# Mutating a minibinder against a DUF2642 protein

The target is a DUF2642 domain-containing protein from Bacillales.

Target sequence: MKTILQGLLNEPCVVEISGKKLVNGKIIDIGTDTLVLFNGNDYVYIPIVHIQNIRAVEDSSNEISYPLNSTDLTSILSLEETDWSLRKVLTEAKGIFVEIYVTANQPLHGYITSIMNNYFVFHSPIYKTMYITLNHLKWLIPYSQDQRPYGLDMHNFPVQPTNPKLARTFEVQIEKFLDDVVVLNIGEKNYHIGRIIEISGPIVKIQSARSKPLFINMHHIKTLHQV

Starting binder: MSYRKMMLFQLLDFLERNERRIIAFLRRKYPDIFDLAVDMLYDIIRALRNGQANGILDRLRRKYGRNYSRAISALDEAIREVQRQLRRQ

In silico complex, binder last:
């Protein structure tokens, strides 16, 4: 994968993810499982497993003009390029405001507080603590050092869960919300609100407000937050 | 990861956009090593374009020998001076 894509380094490209979602930019690096492109404003990290296709484009009118910060030439050139992964990106992004895209063409804005085996904990100014499954993360865009989402002037530290520790997997972590009212997959047309009343294998049973219970396949839970 | 690659990308973009300014500075201030410094500039640009920045300082030391230190210092000064000029706009 990495060797085949190396020919696209520093080339303007169009990257298609999730069917019809297009990301335009110059590919600046390719890690073990993720690439990063610059779209003229932001660095967009895209897990390769979510890429449907990439094509080079001619004559991008995007002006990639980022002033070089005051750092000497030998310091920059002495930096060693090492392999990197999505997990390393997420770890380095802890406590930094980011935009993430998971589902519903509605990016989330906030910061990562913890990263577990197959999910991470994300603090949203709107939805508060969210549990997001890693296999549904489709992009991550770090904010610049001085930017905050929603015009917030707040400096937030990571939110810690009320339990003593997080479970290693989402499948075990969700059991801690038995009897809690949760919101699943916020932003989707058919997102779900209900009380988790039973978990059996991959099936999560949710009692809605007034209807019969709904049975949800856990592998399609992309985001979870409490009310 | 991306911090390092962002810096290398920003350096490449800066060098390509300001090539003429950098060369003009080198011609004016370092005429005795001008040809060497310009050669080194293009070696760096080529390596950055091809994703071959690892070990570039060692390769430059080997290629330029005793002239390495003066050439890379002249380039570093040229880059800093051009940055200073662009901030004034």
């Amino acid at each position: 994968m990495k060797t085949i894509l190396q020919g696209l380094l520093n080339e303007p490209c169009v990257v298609e993810i999730s069917g019809k979602k297009l990301v335009n930019g110059k590919i600046i690096d390719i890690g073990t499982d993720t690439l990063v492109l610059f779209n003229g404003n932001d660095y967009v990290y895209i897990p390769i497993v979510h890429i449907q296709n990439i094509r080079a484009v001619e004559d991008s009118s995007n002006e990639i003009s980022y002033p070089l910060n005051s750092t000497d030439l030998t310091s920059i050139l002495s930096l060693e390029e090492t392999d990197w992964s999505l997990r390393k990106v997420l770890t380095e992004a802890k406590g930094i405001f980011v935009e993430i895209y998971v589902t519903a063409n509605q990016p989330l804005h906030g910061y990562i507080t913890s990263i577990m085996n197959n999910y991470f904990v994300f603090h949203s100014p709107i939805y508060k603590t969210m549990y997001i499954t890693l296999n549904h993360l489709k992009w991550l865009i770090p904010y610049s050092q001085d930017q905050r989402p929603y015009g917030l002037d707040m400096h937030n530290f990571p939110v810690q869960p009320t339990n003593p520790k997080l479970a290693r997997t989402f499948e075990v972590q969700i059991e801690k919300f038995l009897d809690d009212v949760v919101v699943l997959n916020i932003g989707e047309k058919n997102y779900h609100i209900g009380r988790i009343i039973e978990i059996s294998g991959p099936i999560v049973k949710i009692q809605s407000a007034r209807s019969k219970p709904l049975f949800i396949n856990m592998h399609h839970i992309k985001t979870l937050h409490q009310v | 990861m991306s911090y390092r690659k962002m810096m290398l990308f920003q350096l490449l973009d800066f060098l390509e956009r300001n090539e003429r300014r950098i060369i003009a500075f080198l011609r004016r201030k370092y005429p005795d090593i001008f040809d060497l410094a310009v050669d080194m500039l293009y070696d760096i640009i080529r390596a950055l374009r091809n994703g071959q920045a690892n070990g570039i300082l060692d390769r430059l030391r080997r290629k330029y020998g005793r002239n390495y230190s003066r050439a890379i210092s002249a380039l570093d000064e040229a880059i800093r001076e051009v940055q200073r000029q662009l901030r004034r706009q």

All structures and changes in binding described here were predicted, not measured.

## Round 1: p.Asp76Asn

In the prediction, p.Asp76Asn seemed to leave affinity intact. In the binder's fourth helix, both residues touched target Leu73 and hydrogen-bonded to its backbone. Neutral Asn also bonded to target Asp72, but binder Arg80 lost its salt bridge there, perhaps cancelling the gain. The starting design remained the reference.

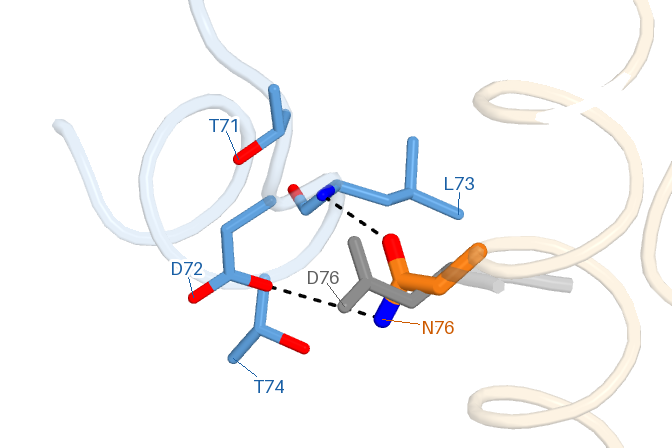
p.Asp76Asn near target Asp72 and Leu73, with the old side chain gray, the new one orange and target residues blue. These views use one predicted model apiece and draw its polar contacts as dashes; a bond that most other predictions lack is treated as absent in the text.

## Round 2: p.Asp76Glu

With the binder modified through p.Asp76Glu, predicted affinity held steady. Glu kept the hold on target Leu73 but put negative charge near target Asp72, and binder Arg80's salt bridge again disappeared. That bridge appeared dispensable. The reference stayed.

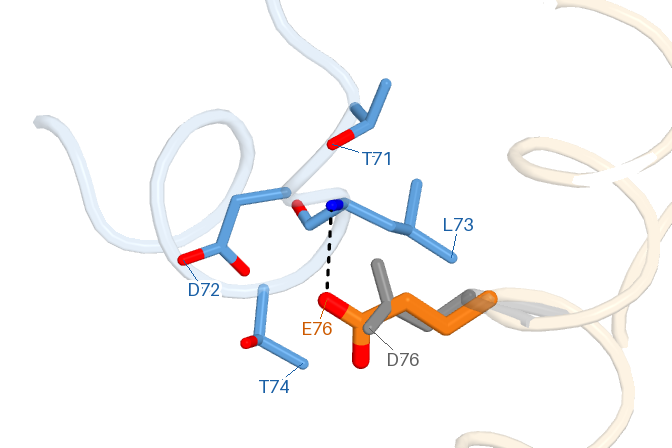
p.Asp76Glu beside target Asp72 and Leu73.

## Round 3: p.Gln10Phe and p.Leu12Tyr

Given p.Gln10Phe and p.Leu12Tyr, the model expected diminished binding. In the binder's first helix, Gln10 had rested against target Tyr66 and Leu68, while Leu12 grazed target Asn10. The variant could not be placed reliably, so neither ring could be singled out. Both were dropped.

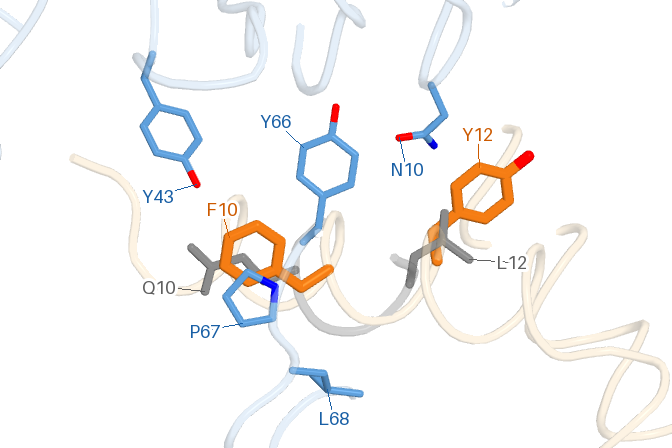
p.Gln10Phe and p.Leu12Tyr with target Asn10, Tyr66 and Leu68.

## Round 4: p.Leu57Ile

The p.Leu57Ile mutation spared predicted affinity. In the binder's third helix, Leu had touched target Leu77 and Ser78, whereas Ile reached only Leu77. Keeping that hydrophobic contact was apparently enough, and the reference did not change.

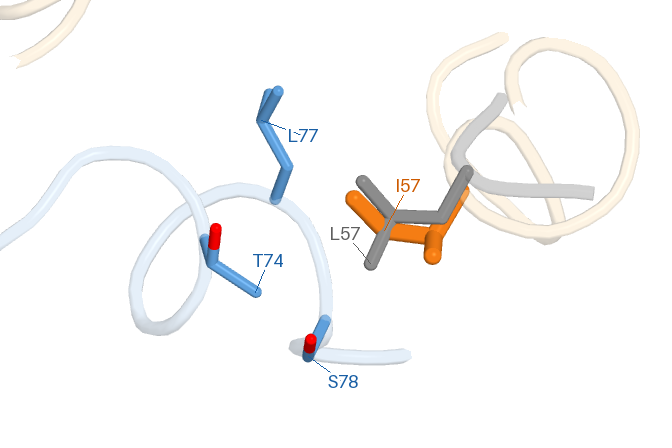
p.Leu57Ile next to target Leu77 and Ser78.

## Round 5: p.Lys5Gly

Notably, p.Lys5Gly was expected to strengthen the complex greatly. Lys, in the first helix, had lain against target Asp29 and formed a salt bridge with target Glu81. Gly only brushed target Ile28 and Asp29.

Losing a salt bridge hardly explains a gain, but removing the side chain may have let the binder's N-terminus settle differently. Its Ser2 now hydrogen-bonded to target Asp29 and touched Trp84, and its Tyr3 met target Leu79, although bonds to the backbone of target Glu80 and Glu81 were lost. This variant became the reference.

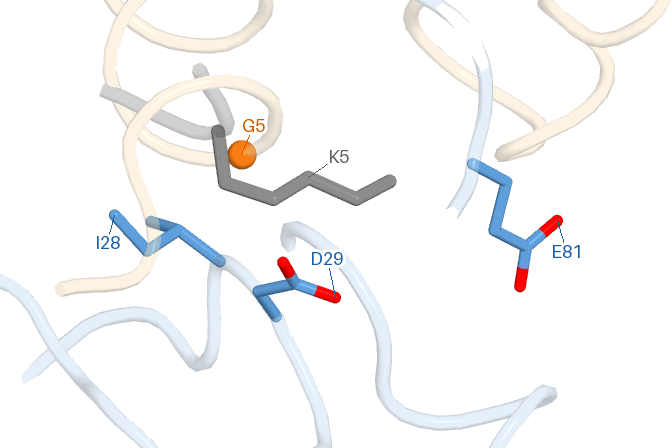
p.Lys5Gly among target Ile28, Asp29 and Glu81.

## Round 6: p.Tyr3Leu and p.Phe9Val

For the variant with p.Tyr3Leu and p.Phe9Val, predicted affinity declined sharply. Binder residue 3 left target Leu79 for a patch including Tyr45, Val89 and Pro142, while binder Met1 lost its contacts with target Glu92 and Pro142. In the first helix, Val9 kept target Ile28 and Tyr43 but, unlike Phe, fell short of Phe38. Either the rearranged terminus or the missing ring could have been responsible. Neither mutation was kept.

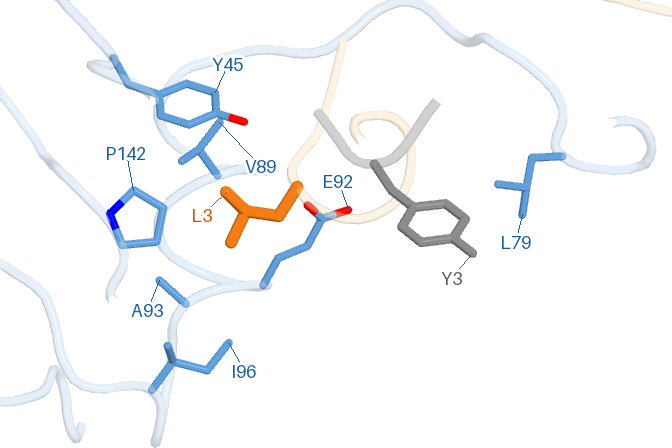
p.Tyr3Leu with target Tyr45, Leu79, Val89, Glu92 and Pro142.

## Round 7: p.Tyr3Ser and p.Asn54Thr

Together, p.Tyr3Ser and p.Asn54Thr seemed to enhance predicted affinity. Ser3 gave up tyrosine's contact with target Leu79 and only skimmed target Asp29. In the loop before the binder's third helix, Thr54 hydrogen-bonded to target Glu81, which Asn had scarcely reached. A hydroxyl suits a carboxylate, but neither mutation was tried alone, so the credit belonged to the pair. Both entered the reference.

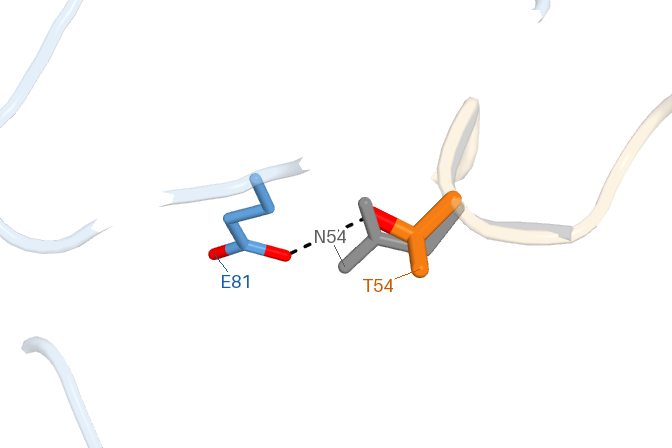
p.Asn54Thr facing target Glu81.

## Round 8: p.Gly51Arg

When the binder was modified through p.Gly51Arg, its predicted affinity fell. This loop glycine had made only glancing contact with target Leu9, whereas Arg leaned on it and bonded to its backbone. However, hydrogen bonds from binder Thr54 to target Glu81 and from binder Leu48's backbone to target Asn10 vanished. The loop may have needed glycine's flexibility, and Gly51 stayed.

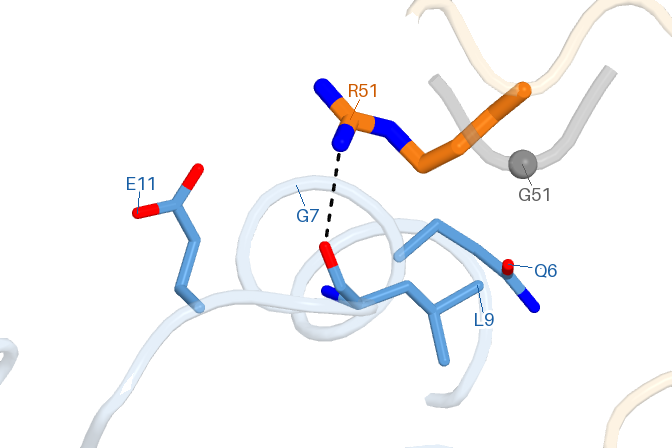
p.Gly51Arg alongside target Leu9.

## Round 9: p.Arg17Ile

Given p.Arg17Ile, the model expected essentially unaltered binding. Both side chains lay against target Ser65 from the binder's first helix, suggesting that this contact needed no positive charge. The reference was retained.

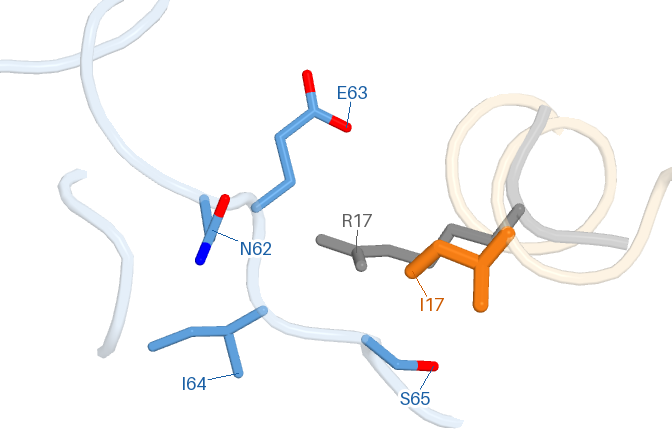
p.Arg17Ile near target Glu63 and Ser65.

## Round 10: p.Arg17Glu

The p.Arg17Glu mutation also spared predicted affinity. Glu reversed the charge and nearly lost touch with target Ser65. With basic, hydrophobic and acidic residues faring alike, binder position 17 probably contributed little. Arg stayed.

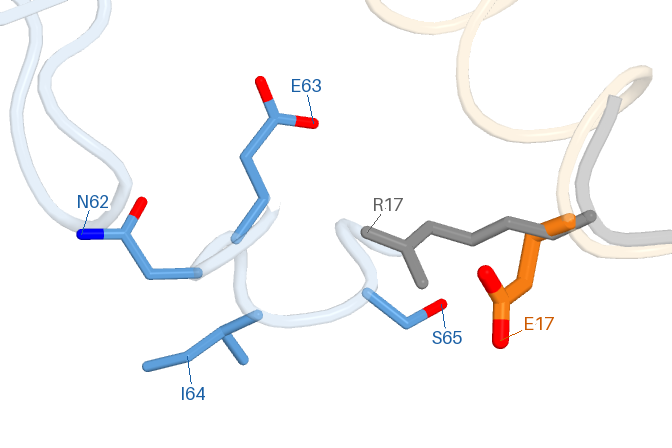
p.Arg17Glu near target Glu63 and Ser65.

## Round 11: p.Met7Thr and p.Leu57Phe

Combining p.Met7Thr and p.Leu57Phe was expected to weaken the complex severely. Binder Met7 had nestled against target Ile76 and Leu79, and binder Leu57 against target Thr74, Leu77 and Ser78. No dependable binding arrangement emerged for the variant. Short, polar Thr may have left hydrophobic surface uncovered, or Phe may have crowded the target helix. Both were discarded.

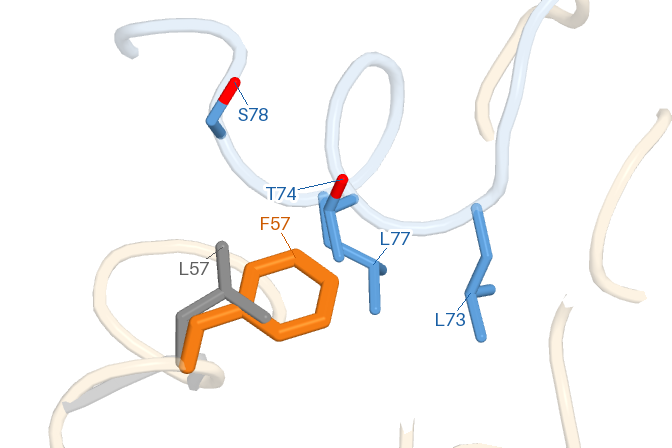
p.Leu57Phe, laid onto the reference's pose, with target Thr74, Leu77 and Ser78.

## Round 12: p.Leu8Lys and p.Phe9Trp

For the variant with p.Leu8Lys and p.Phe9Trp, predicted affinity declined steeply. Binder Leu8 had only grazed target Ile76 and Leu77. Lys formed a salt bridge with target Glu81 and bonded to target Leu79's backbone, while binder Arg4 lost those same partners. Trp9 retained target Ile28 and Phe38 but lost Tyr43. Competition with Arg4 or an oversized ring might explain the decline, and the pair was dropped.

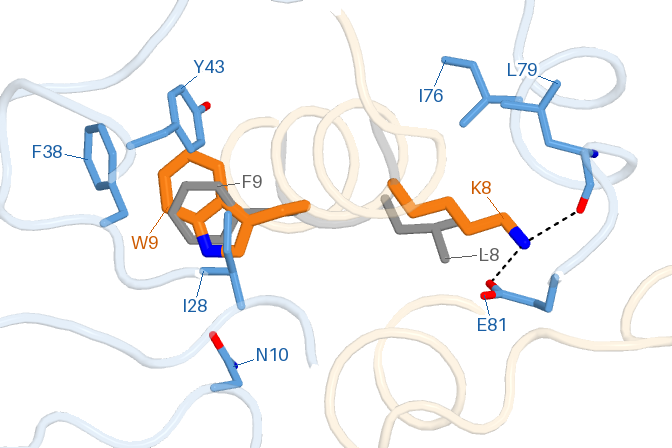
p.Leu8Lys and p.Phe9Trp with target Ile28, Phe38, Tyr43, Leu79 and Glu81.

## Round 13: p.Gln10Trp

In the model, p.Gln10Trp seemed to diminish affinity. Gln had touched target Tyr66 and hydrogen-bonded to target Tyr43. Trp covered Tyr66 and Pro67 but lost that bond, and binder Leu11 and Arg17 parted from target Leu68 and Ser65, respectively. A large ring probably fitted poorly against this target loop, consistent with round 3. Gln10 stayed.

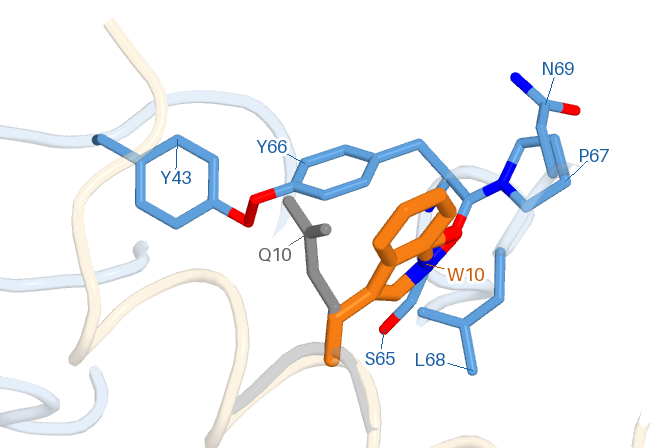
p.Gln10Trp among target Tyr43, Tyr66, Pro67 and Leu68.

## Round 14: p.Leu12Val and p.Ala53Leu

With the binder modified through p.Leu12Val and p.Ala53Leu, predicted affinity fell a long way. Before and after, helix position 12 merely brushed target Asn10, and loop position 53 target Leu77. Binder Leu11 lost contact with Leu77, but the contacts explained little of so large a drop. The reference stood.

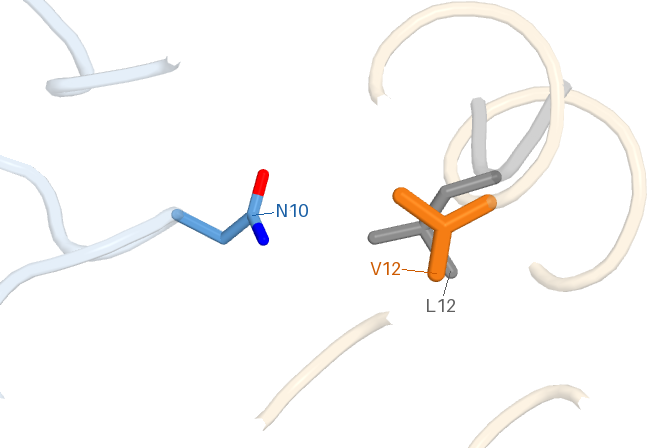
p.Leu12Val near target Asn10.

## Round 15: p.Phe9Pro

Given p.Phe9Pro, the model expected greatly diminished binding. Binder Phe9 had sat against target Ile28, Phe38 and Tyr43, and the variant could not be positioned with confidence. Proline removed the aromatic ring and, lacking a backbone NH, probably disrupted the first helix too. It was not kept.

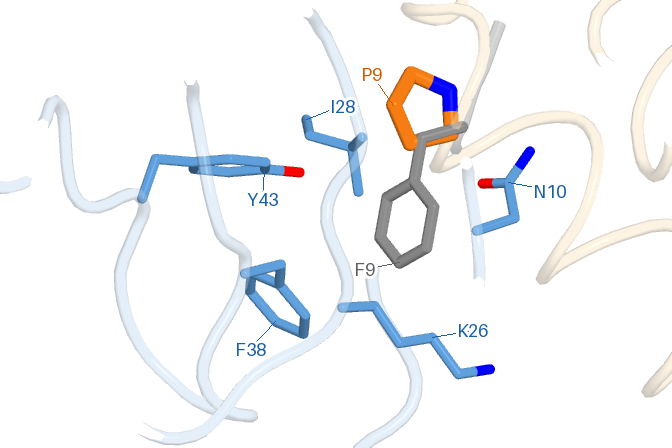
p.Phe9Pro, laid onto the reference's pose, with target Ile28, Phe38 and Tyr43.

## Round 16: p.Leu11Phe and p.Leu12Phe

The p.Leu11Phe and p.Leu12Phe mutations compromised predicted affinity. Binder Leu11 had fitted among target Leu68, Leu73, Ile76 and Leu77, whereas Phe reached only Leu73 and Ile76. Phe12 pressed closer to target Asn10, and binder Gln83 lost its bond to target Leu68's backbone. A rigid ring may have suited the aliphatic cluster poorly, though its effect was not isolated. Both leucines stayed.

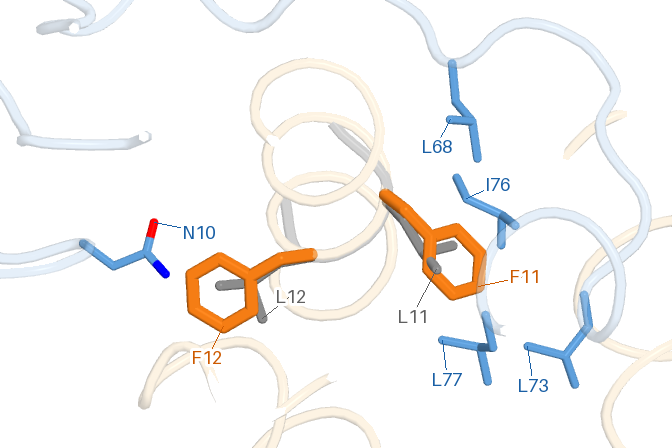
p.Leu11Phe and p.Leu12Phe with target Asn10, Leu68, Leu73, Ile76 and Leu77.

## Round 17: p.Met6Ile

Lastly, p.Met6Ile was expected to strengthen the complex. In the first helix, Met had touched target Tyr43 and Tyr45, while Ile touched only Tyr43. The contacts did not explain the gain, though a less flexible hydrophobic side chain may cost less to hold against the ring. This variant became the reference.

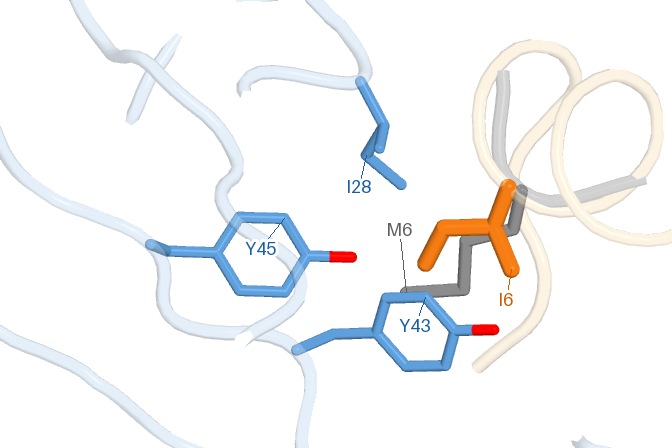
p.Met6Ile beside target Tyr43 and Tyr45.

## What this target wants

The best design carried p.Tyr3Ser, p.Lys5Gly, p.Met6Ile and p.Asn54Thr. It was predicted to bind far better than the start, through a confidently modelled interface.

Final binder: MSSRGIMLFQLLDFLERNERRIIAFLRRKYPDIFDLAVDMLYDIIRALRNGQATGILDRLRRKYGRNYSRAISALDEAIREVQRQLRRQ

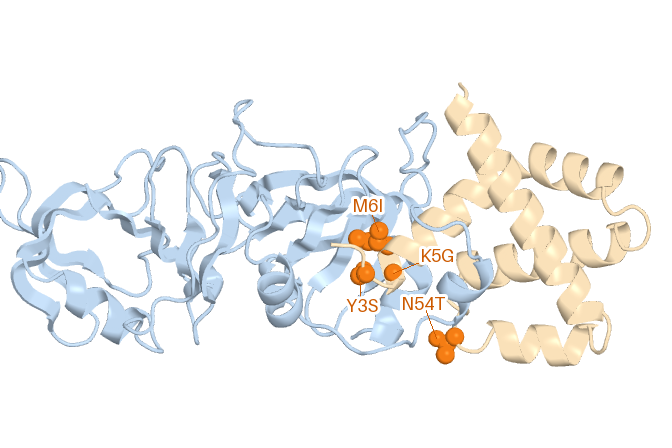
The final complex, with the target pale blue, the binder pale orange and side chains that differ from the start as orange spheres.

The predictions favor a first helix that meets two hydrophobic surfaces. On one, binder Phe9 covers target Ile28, Phe38 and Tyr43, with Ile6 also against Tyr43. On the other, binder Met7 and Leu11 meet the target's aliphatic stretch from Leu68 to Leu79, supported by binder Phe14, Ile44, Ile56, Ile79 and either Leu or Ile at 57.

Around this core, they favor glycine at binder positions 5 and 51, Gln10 bonding to target Tyr43, and Ser3 together with Thr54, whose hydroxyl suits target Glu81. Binder positions 17 and 76 tolerated changes in charge.

They disfavor proline at binder position 9, tryptophan at 10 and arginine at 51. Resizing side chains at 7, 9, 11 or 12 also looks risky, although that evidence came largely from paired mutations. New contacts did not guarantee better predicted binding, and the largest predicted gain came from removing a side chain.